# A nanobody interface on a peptidase C39 domain-containing protein

## The covered surface

The surface that the nanobody covers combines strand residues, the side of a helix and several loops. Its strand and helix residues include aliphatic and aromatic side chains, while its loops are rich in acidic groups. It belongs to a peptidase C39 domain-containing protein from Cyanophyceae, and the sequence used may represent just one domain.

Target: MSFLGQNQAKLSSWQFIEMWVDPTSDLPYVLMLVGDVDGSYKIYDPTEGYKIVYSEQDYEKVKDFLLEDEYVQIGNRYQEDERNPLVA

Starting nanobody: QVQLVESGGGLVQVGGSLRLSCVVSGSVKRLFYMGWYRQAPGKRREMVADISYQGNAEYAGSVKGRFTISRDNAKKTSYLQMNNVKPEDTGVYYCRLGGPGSYWGQGTQVTVSS

Modelled complex:
Amino acid sequence: MSFLGQNQAKLSSWQFIEMWVDPTSDLPYVLMLVGDVDGSYKIYDPTEGYKIVYSEQDYEKVKDFLLEDEYVQIGNRYQEDERNPLVA
Amino acid sequence: QVQLVESGGGLVQVGGSLRLSCVVSGSVKRLFYMGWYRQAPGKRREMVADISYQGNAEYAGSVKGRFTISRDNAKKTSYLQMNNVKPEDTGVYYCRLGGPGSYWGQGTQVTVSS
């Protein structure tokens, strides 16, 4: 059954993005945590060309990686659902 | 007050092998990336290999299959195993610690001779 939007609901590989900062230095370091549609969670480093710092299948493990190094989340999680869903 | 000390450089014959080591000392949080770069005379410094905290390695195309990067997180050490070396591998090899605070070693000379 082809409902409007469902066959074309996602054109990207990610479900959400979170921004995290280490505020303990004079120039805070920023990382990007991405929840992917395949169930993985990856930390990207924008300062280093978006290299992957850490990746796990369990959000809490990825979050603990950040918390152990004193990172804090800035703002709210950004969900992919703002994308325009198209019906194929 | 972070120091990166390279060792293992020197003279090696074409087709030979050499192992470089880089030890990180000082007050540093998690070591996100440990990498090796090289600079030949008259050329720009180029990436050779990089390894993430979880052990995922990336290589320059010119060294794939010949060089292997590894790391020991407990010893804060990275290694570059150079096999089947070629004259174009000659240069100064620099250890790099990437991520917060980004640091470089002083370099170690590798000279490939026939």

Every structure and outcome described here is a computed view of the interface, and none is a laboratory measurement. Residues are numbered sequentially along each chain, without an antibody numbering scheme.

Initially, the binder's CDR1 reaches the target's acidic residues through K29 and R30, while its F32 and Y33 both rest against target V53. CDR2 meets target K51, Y54, S55 and F65, and CDR3 meets target Y29 and E48. Each round modifies the best design so far, the current lead, and is compared with it.

## The patch around target E48

Round 1 combines Y33F, N56D and P100S, and by the model's reckoning the variant is a stronger binder than the starting design. Binder F33 gives up tyrosine's hydrogen bond to target D45, keeps the ring contacts with D45, E48, K51 and V53, and adds I52. Binder S100 lies against target Y29 as the proline did, and position 56 makes no lasting contact either way. This round cannot apportion the credit, and all three replacements are carried forward.

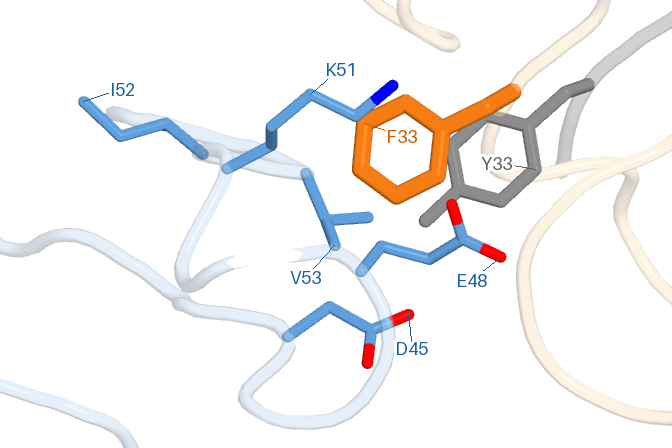
Y33F beside target D45, E48, K51, I52 and V53, with the old side chain in gray, the new one in orange and target residues in blue. The close-ups each come from a single predicted structure, whose polar contacts are dashed; the text follows the consensus of the predictions, so the two can differ.

Round 2 introduces G99S, which likely gives a poorer binder than the current lead. The glycine backbone hydrogen-bonds to target E48, whereas serine finds no steady partner. Glycine may permit a backbone conformation that serves this bond, and new contacts elsewhere do not appear to compensate. G99 stays.

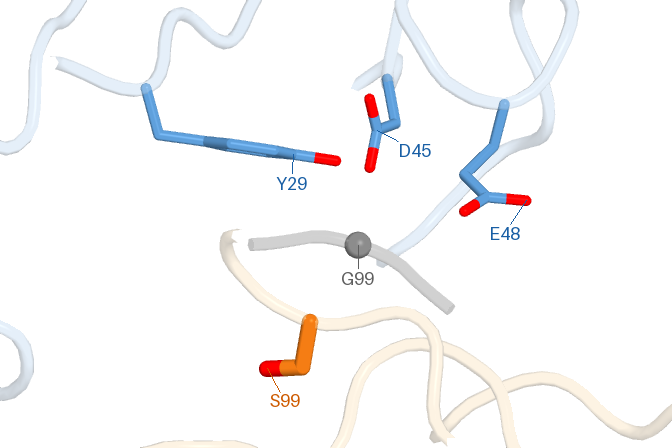
G99S with target Y29, D45 and E48.

When round 3 makes the reversion F33Y, predicted binding goes down sharply. Tyrosine regains the hydrogen bond to target D45 but loses I52, and the bond between binder G99 and target E48 also disappears. This isolated change suggests that an unsubstituted ring seats better here, perhaps because a hydroxyl needs room and is costly to withdraw from water. F33 is retained.

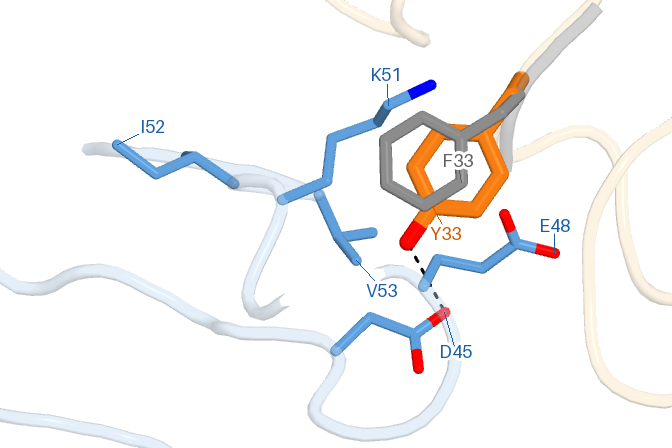
F33Y among target D45, E48, K51, I52 and V53.

In round 4, the outcome of G98V is a predicted gain in binding. Glycine only grazes target E48, while valine settles against it, plausibly covering the nonpolar stem of the glutamate. Binder F32 now reaches target Y29, and binder S100 hydrogen-bonds to target D22. These gains seem to outweigh the loss of binder G99's bond to E48 and binder R30's salt bridge to target D69. V98 joins the current lead.

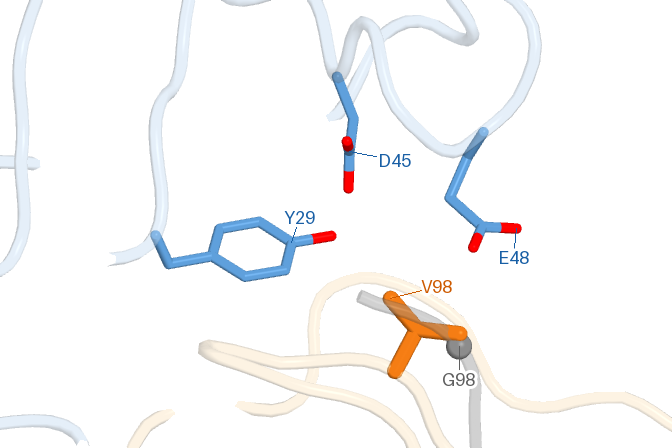
G98V with target Y29, D45 and E48.

## CDR1 and its neighbours

Bearing K29G, F32T and F33Y in round 5, the binder is expected to bind less strongly. Removing the lysine eliminates salt bridges to target D22 and E70 and hydrogen bonds to T24 and the D69 backbone. Binder T32 merely brushes target V53, where phenylalanine also covered Y29, L31, F65 and Y71. Binder Y33 bonds to target E48 but leaves D45 and I52. The binder's own L31 picks up hydrophobic contacts, apparently too little to offset the combined losses, and the set is dropped.

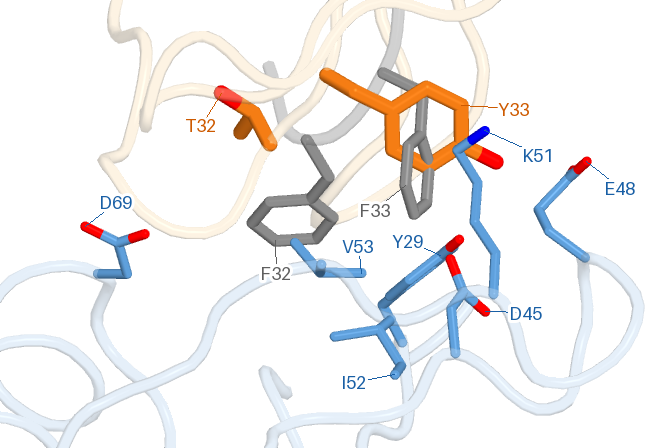
F33Y and F32T with target Y29, D45, E48, K51, I52, V53 and D69.

In round 6, R30S, F33Y, Y53F and R96G together likely make the binder much looser. The model cannot place it reliably, so no new contacts can be described. In the current lead, binder R30 and R96 pair with target E68 and E48, and binder Y53 rests against target Y54 and F65. Removing positive charge opposite an acidic surface may add to the cost of F33Y, but the effects are inseparable. None is kept.

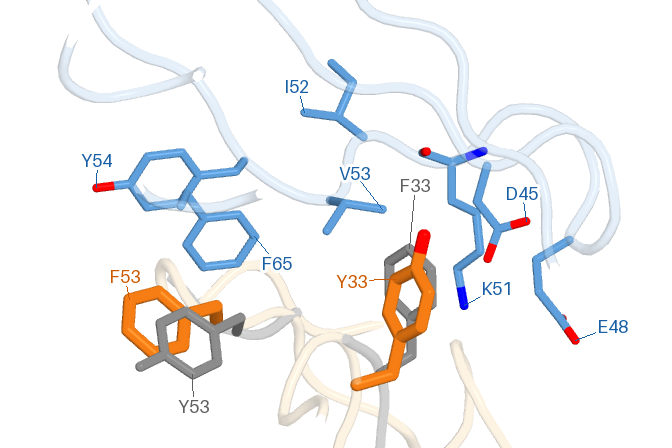
F33Y and Y53F with target D45, E48, K51, I52, V53, Y54 and F65.

## The CDR3 loop

Round 7 tests V98T, and the model rates the variant a far weaker binder. Threonine resembles valine in shape but exchanges a methyl for a hydroxyl, and it scarcely reaches target E48. Binder F32 also loses target Y29, and F33 loses target I52. Valine's nonpolar surface therefore seems to help seat its neighbours, and it remains.

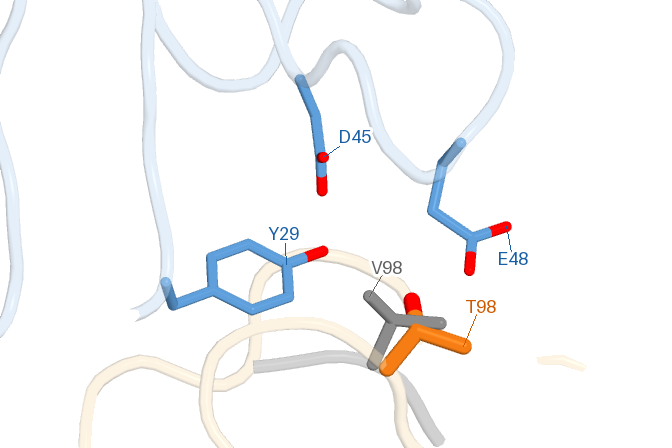
V98T with target Y29, D45 and E48.

Round 8 returns to G99S, now likely on par with the current lead. Glycine here only skims target Y29, and serine has no persistent contact. The backbone bond to target E48 already vanished with G98V, which may explain why a replacement that was costly in round 2 is now tolerated. The current lead is unchanged.

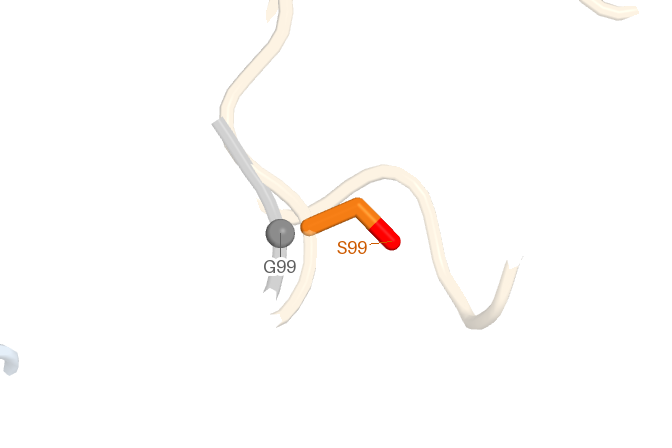
G99S, with no target residue near enough to be drawn.

With V98I in round 9, modelled binding falls steeply. Isoleucine lies against target E48 just as valine does, but binder F33 loses target I52. The contacts explain little of so large a drop, although the extra carbon may crowd the site. Taken with glycine and threonine, this points to a narrow preference for valine, which stays.

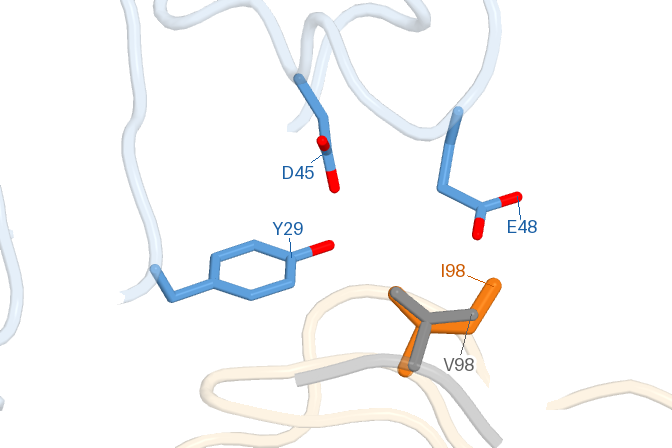
V98I with target Y29, D45 and E48.

The outcome of F33Y, G99P and S100P in round 10 is a large predicted loss of binding. Binder Y33 bonds to the backbone of target K51 but again forfeits I52. Binder P99 leans on target Y29, while P100 abandons serine's contact with that ring and its hydrogen bonds to target D22 and Y71. Consecutive prolines may also overconstrain the loop. The combination is discarded.

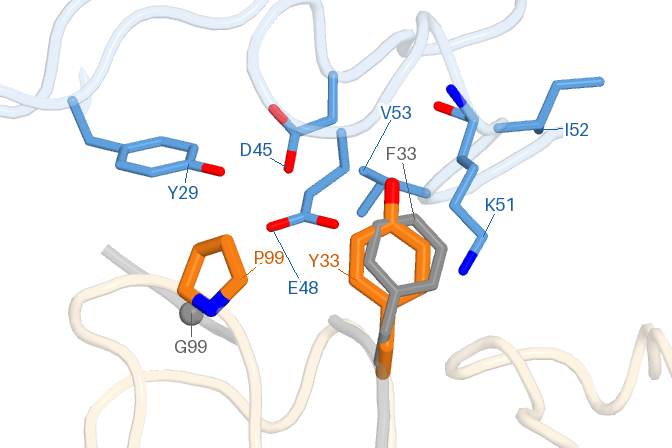
F33Y and G99P with target Y29, D45, E48, K51, I52 and V53.

Bearing S100D in round 11, the binder is predicted to bind much less strongly. Aspartate still touches target Y29 and hydrogen-bonds to Y71, and it adds a bond to S25. However, it puts a negative charge beside target D22, to which serine could donate a hydrogen bond. Repulsion is the likely explanation, and S100 is kept.

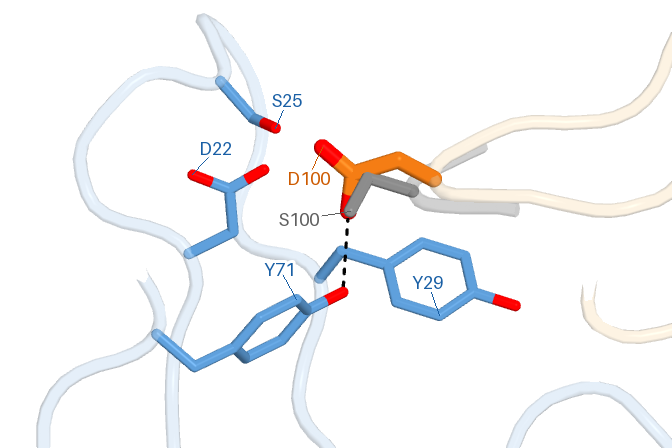
S100D among target D22, S25, Y29 and Y71.

Round 12 isolates G99P, which likely makes the binder far looser. Proline makes fuller contact with target Y29 than glycine does, yet the adjacent binder S100 loses its hold on target D22. Because serine is tolerated at position 99 in this background, proline's rigid backbone is a more plausible cause than the mere presence of a side chain. It is not adopted.

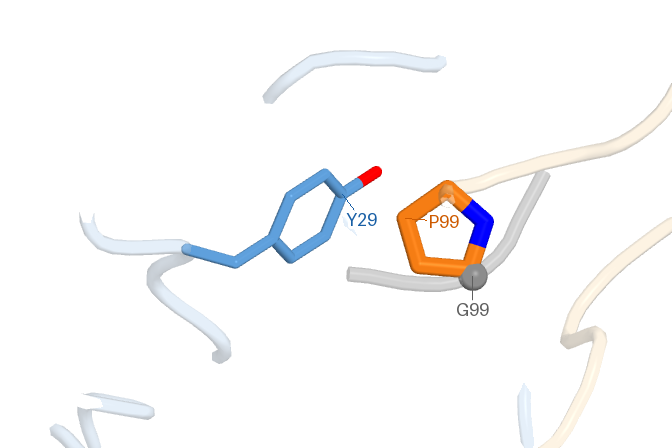
G99P beside target Y29.

Round 13 combines S52I, V98H and S100R, and by the model's reckoning the variant is a much weaker binder. No trustworthy arrangement of the complex emerges. Previously, binder S52 grazed target I52, V98 met target E48, and S100 bonded to target D22 and Y71. Every replacement adds bulk, so crowding is possible even though arginine complements D22 in charge. All three are dropped.

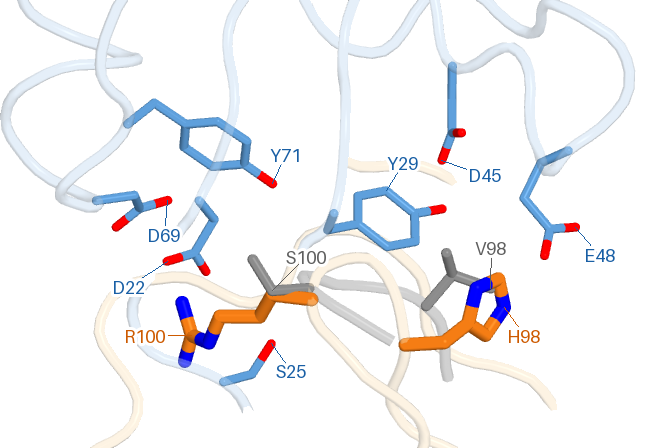
S100R and V98H with target D22, S25, Y29, D45, E48, D69 and Y71.

## The face around target V53 and F65

Round 14 brings F33Y, Y53W and G101S, likely a far poorer binder than the current lead. Binder W53 covers target Y54 and F65 as tyrosine did, and S101 loses glycine's faint contact with target Y29. Binder Y33 once more trades target I52 for a bond to the K51 backbone. Since F33Y is costly by itself, tryptophan cannot be judged separately. The current lead stands.

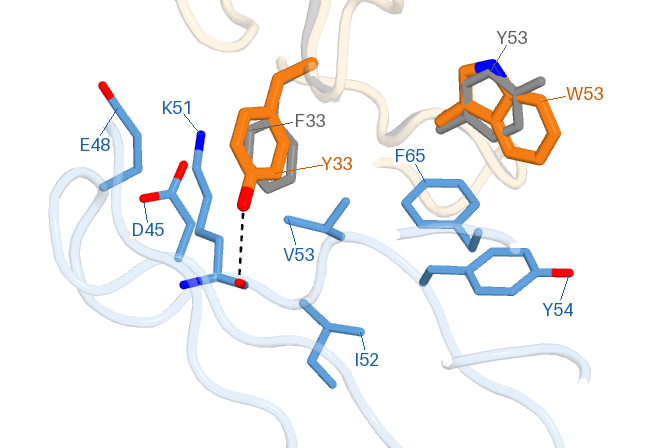
F33Y and Y53W with target D45, E48, K51, I52, V53, Y54 and F65.

When round 15 makes R30L, F33I, D50E and G99Y, expected binding drops sharply. The model settles on no dependable binding geometry. The replacements remove binder R30's charge opposite target E68, take away the ring at position 33, lengthen the binder acid paired with target K51 and enlarge position 99. Any of these could contribute, and none is retained.

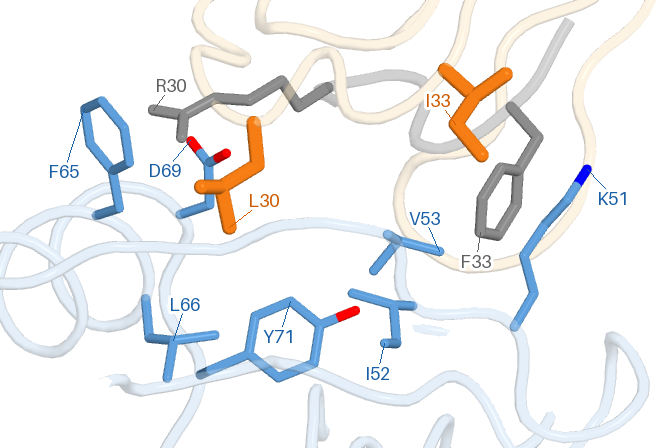
F33I and R30L with target K51, I52, V53, F65, L66, D69 and Y71.

In round 16, the outcome of R30H, F32L, E58D and G99S is a predicted gain in binding. Binder H30 exchanges arginine's salt bridge to target E68 for close packing and hydrogen bonds along the helix, involving E68, D69 and the F65 backbone. Binder L32 keeps target L31, V53 and F65 but releases Y29 and Y71. Binder D58 just reaches target K51, and S99 has no stable partner. In CDR2, Y53 now touches target V53, and Q54 forms a backbone-to-backbone bond with it. The histidine network is an attractive explanation, though it is not tested alone. All four replacements are carried forward.

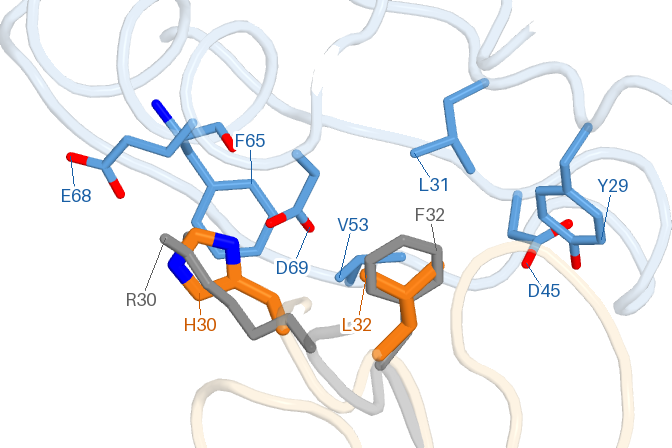
F32L and R30H with target Y29, L31, D45, V53, F65, E68 and D69.

Bearing Y53S in round 17, the binder is expected to bind far less strongly. Serine bonds to the backbone of target V53, but the ring's contacts with V53, Y54 and F65 disappear, as does binder Q54's backbone bond to V53. A small polar group appears unable to substitute for broad coverage of this hydrophobic patch, so Y53 stays.

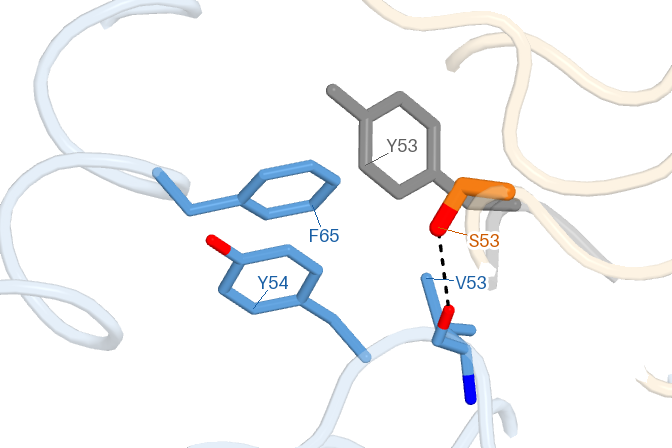
Y53S with target V53, Y54 and F65.

## The interface as a whole

The best design is that of round 16, which has a confidently modelled interface and is predicted to bind far more strongly than the starting nanobody. It carries R30H, F32L, Y33F, N56D, E58D, G98V, G99S and P100S.

Final nanobody: QVQLVESGGGLVQVGGSLRLSCVVSGSVKHLLFMGWYRQAPGKRREMVADISYQGDADYAGSVKGRFTISRDNAKKTSYLQMNNVKPEDTGVYYCRLVSSGSYWGQGTQVTVSS

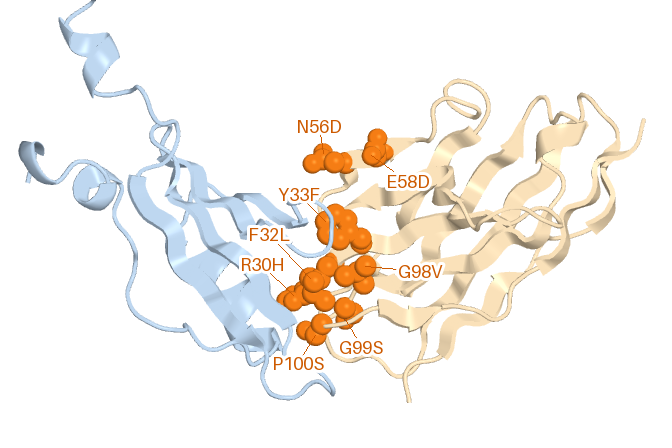
The whole final complex, with the target in pale blue, the binder in pale orange and side chains that differ from the start as orange spheres.

The predictions favor closely fitted nonpolar contacts bordered by polar partners for the target's acids. Single replacements give the clearest support to four binder positions: phenylalanine at 33 against target I52 and V53, an aromatic ring at 53 over target Y54 and F65, valine at 98 against target E48, and a small neutral hydrogen-bond donor at 100 beside target D22 and Y71.

With less direct evidence, they favor histidine at binder position 30 along the target helix and a hydrophobic residue such as leucine at 32. The best design also preserves binder K29 opposite target D22 and E70, binder D50 opposite target K51, and binder R96 opposite target E48, although none is tested alone.

The models disfavor tyrosine at binder position 33, serine at 53, threonine or isoleucine at 98, proline at 99 and negative charge at 100. On this surface, a new hydrogen bond is not predicted to repay lost ring packing or a like charge placed beside an acid.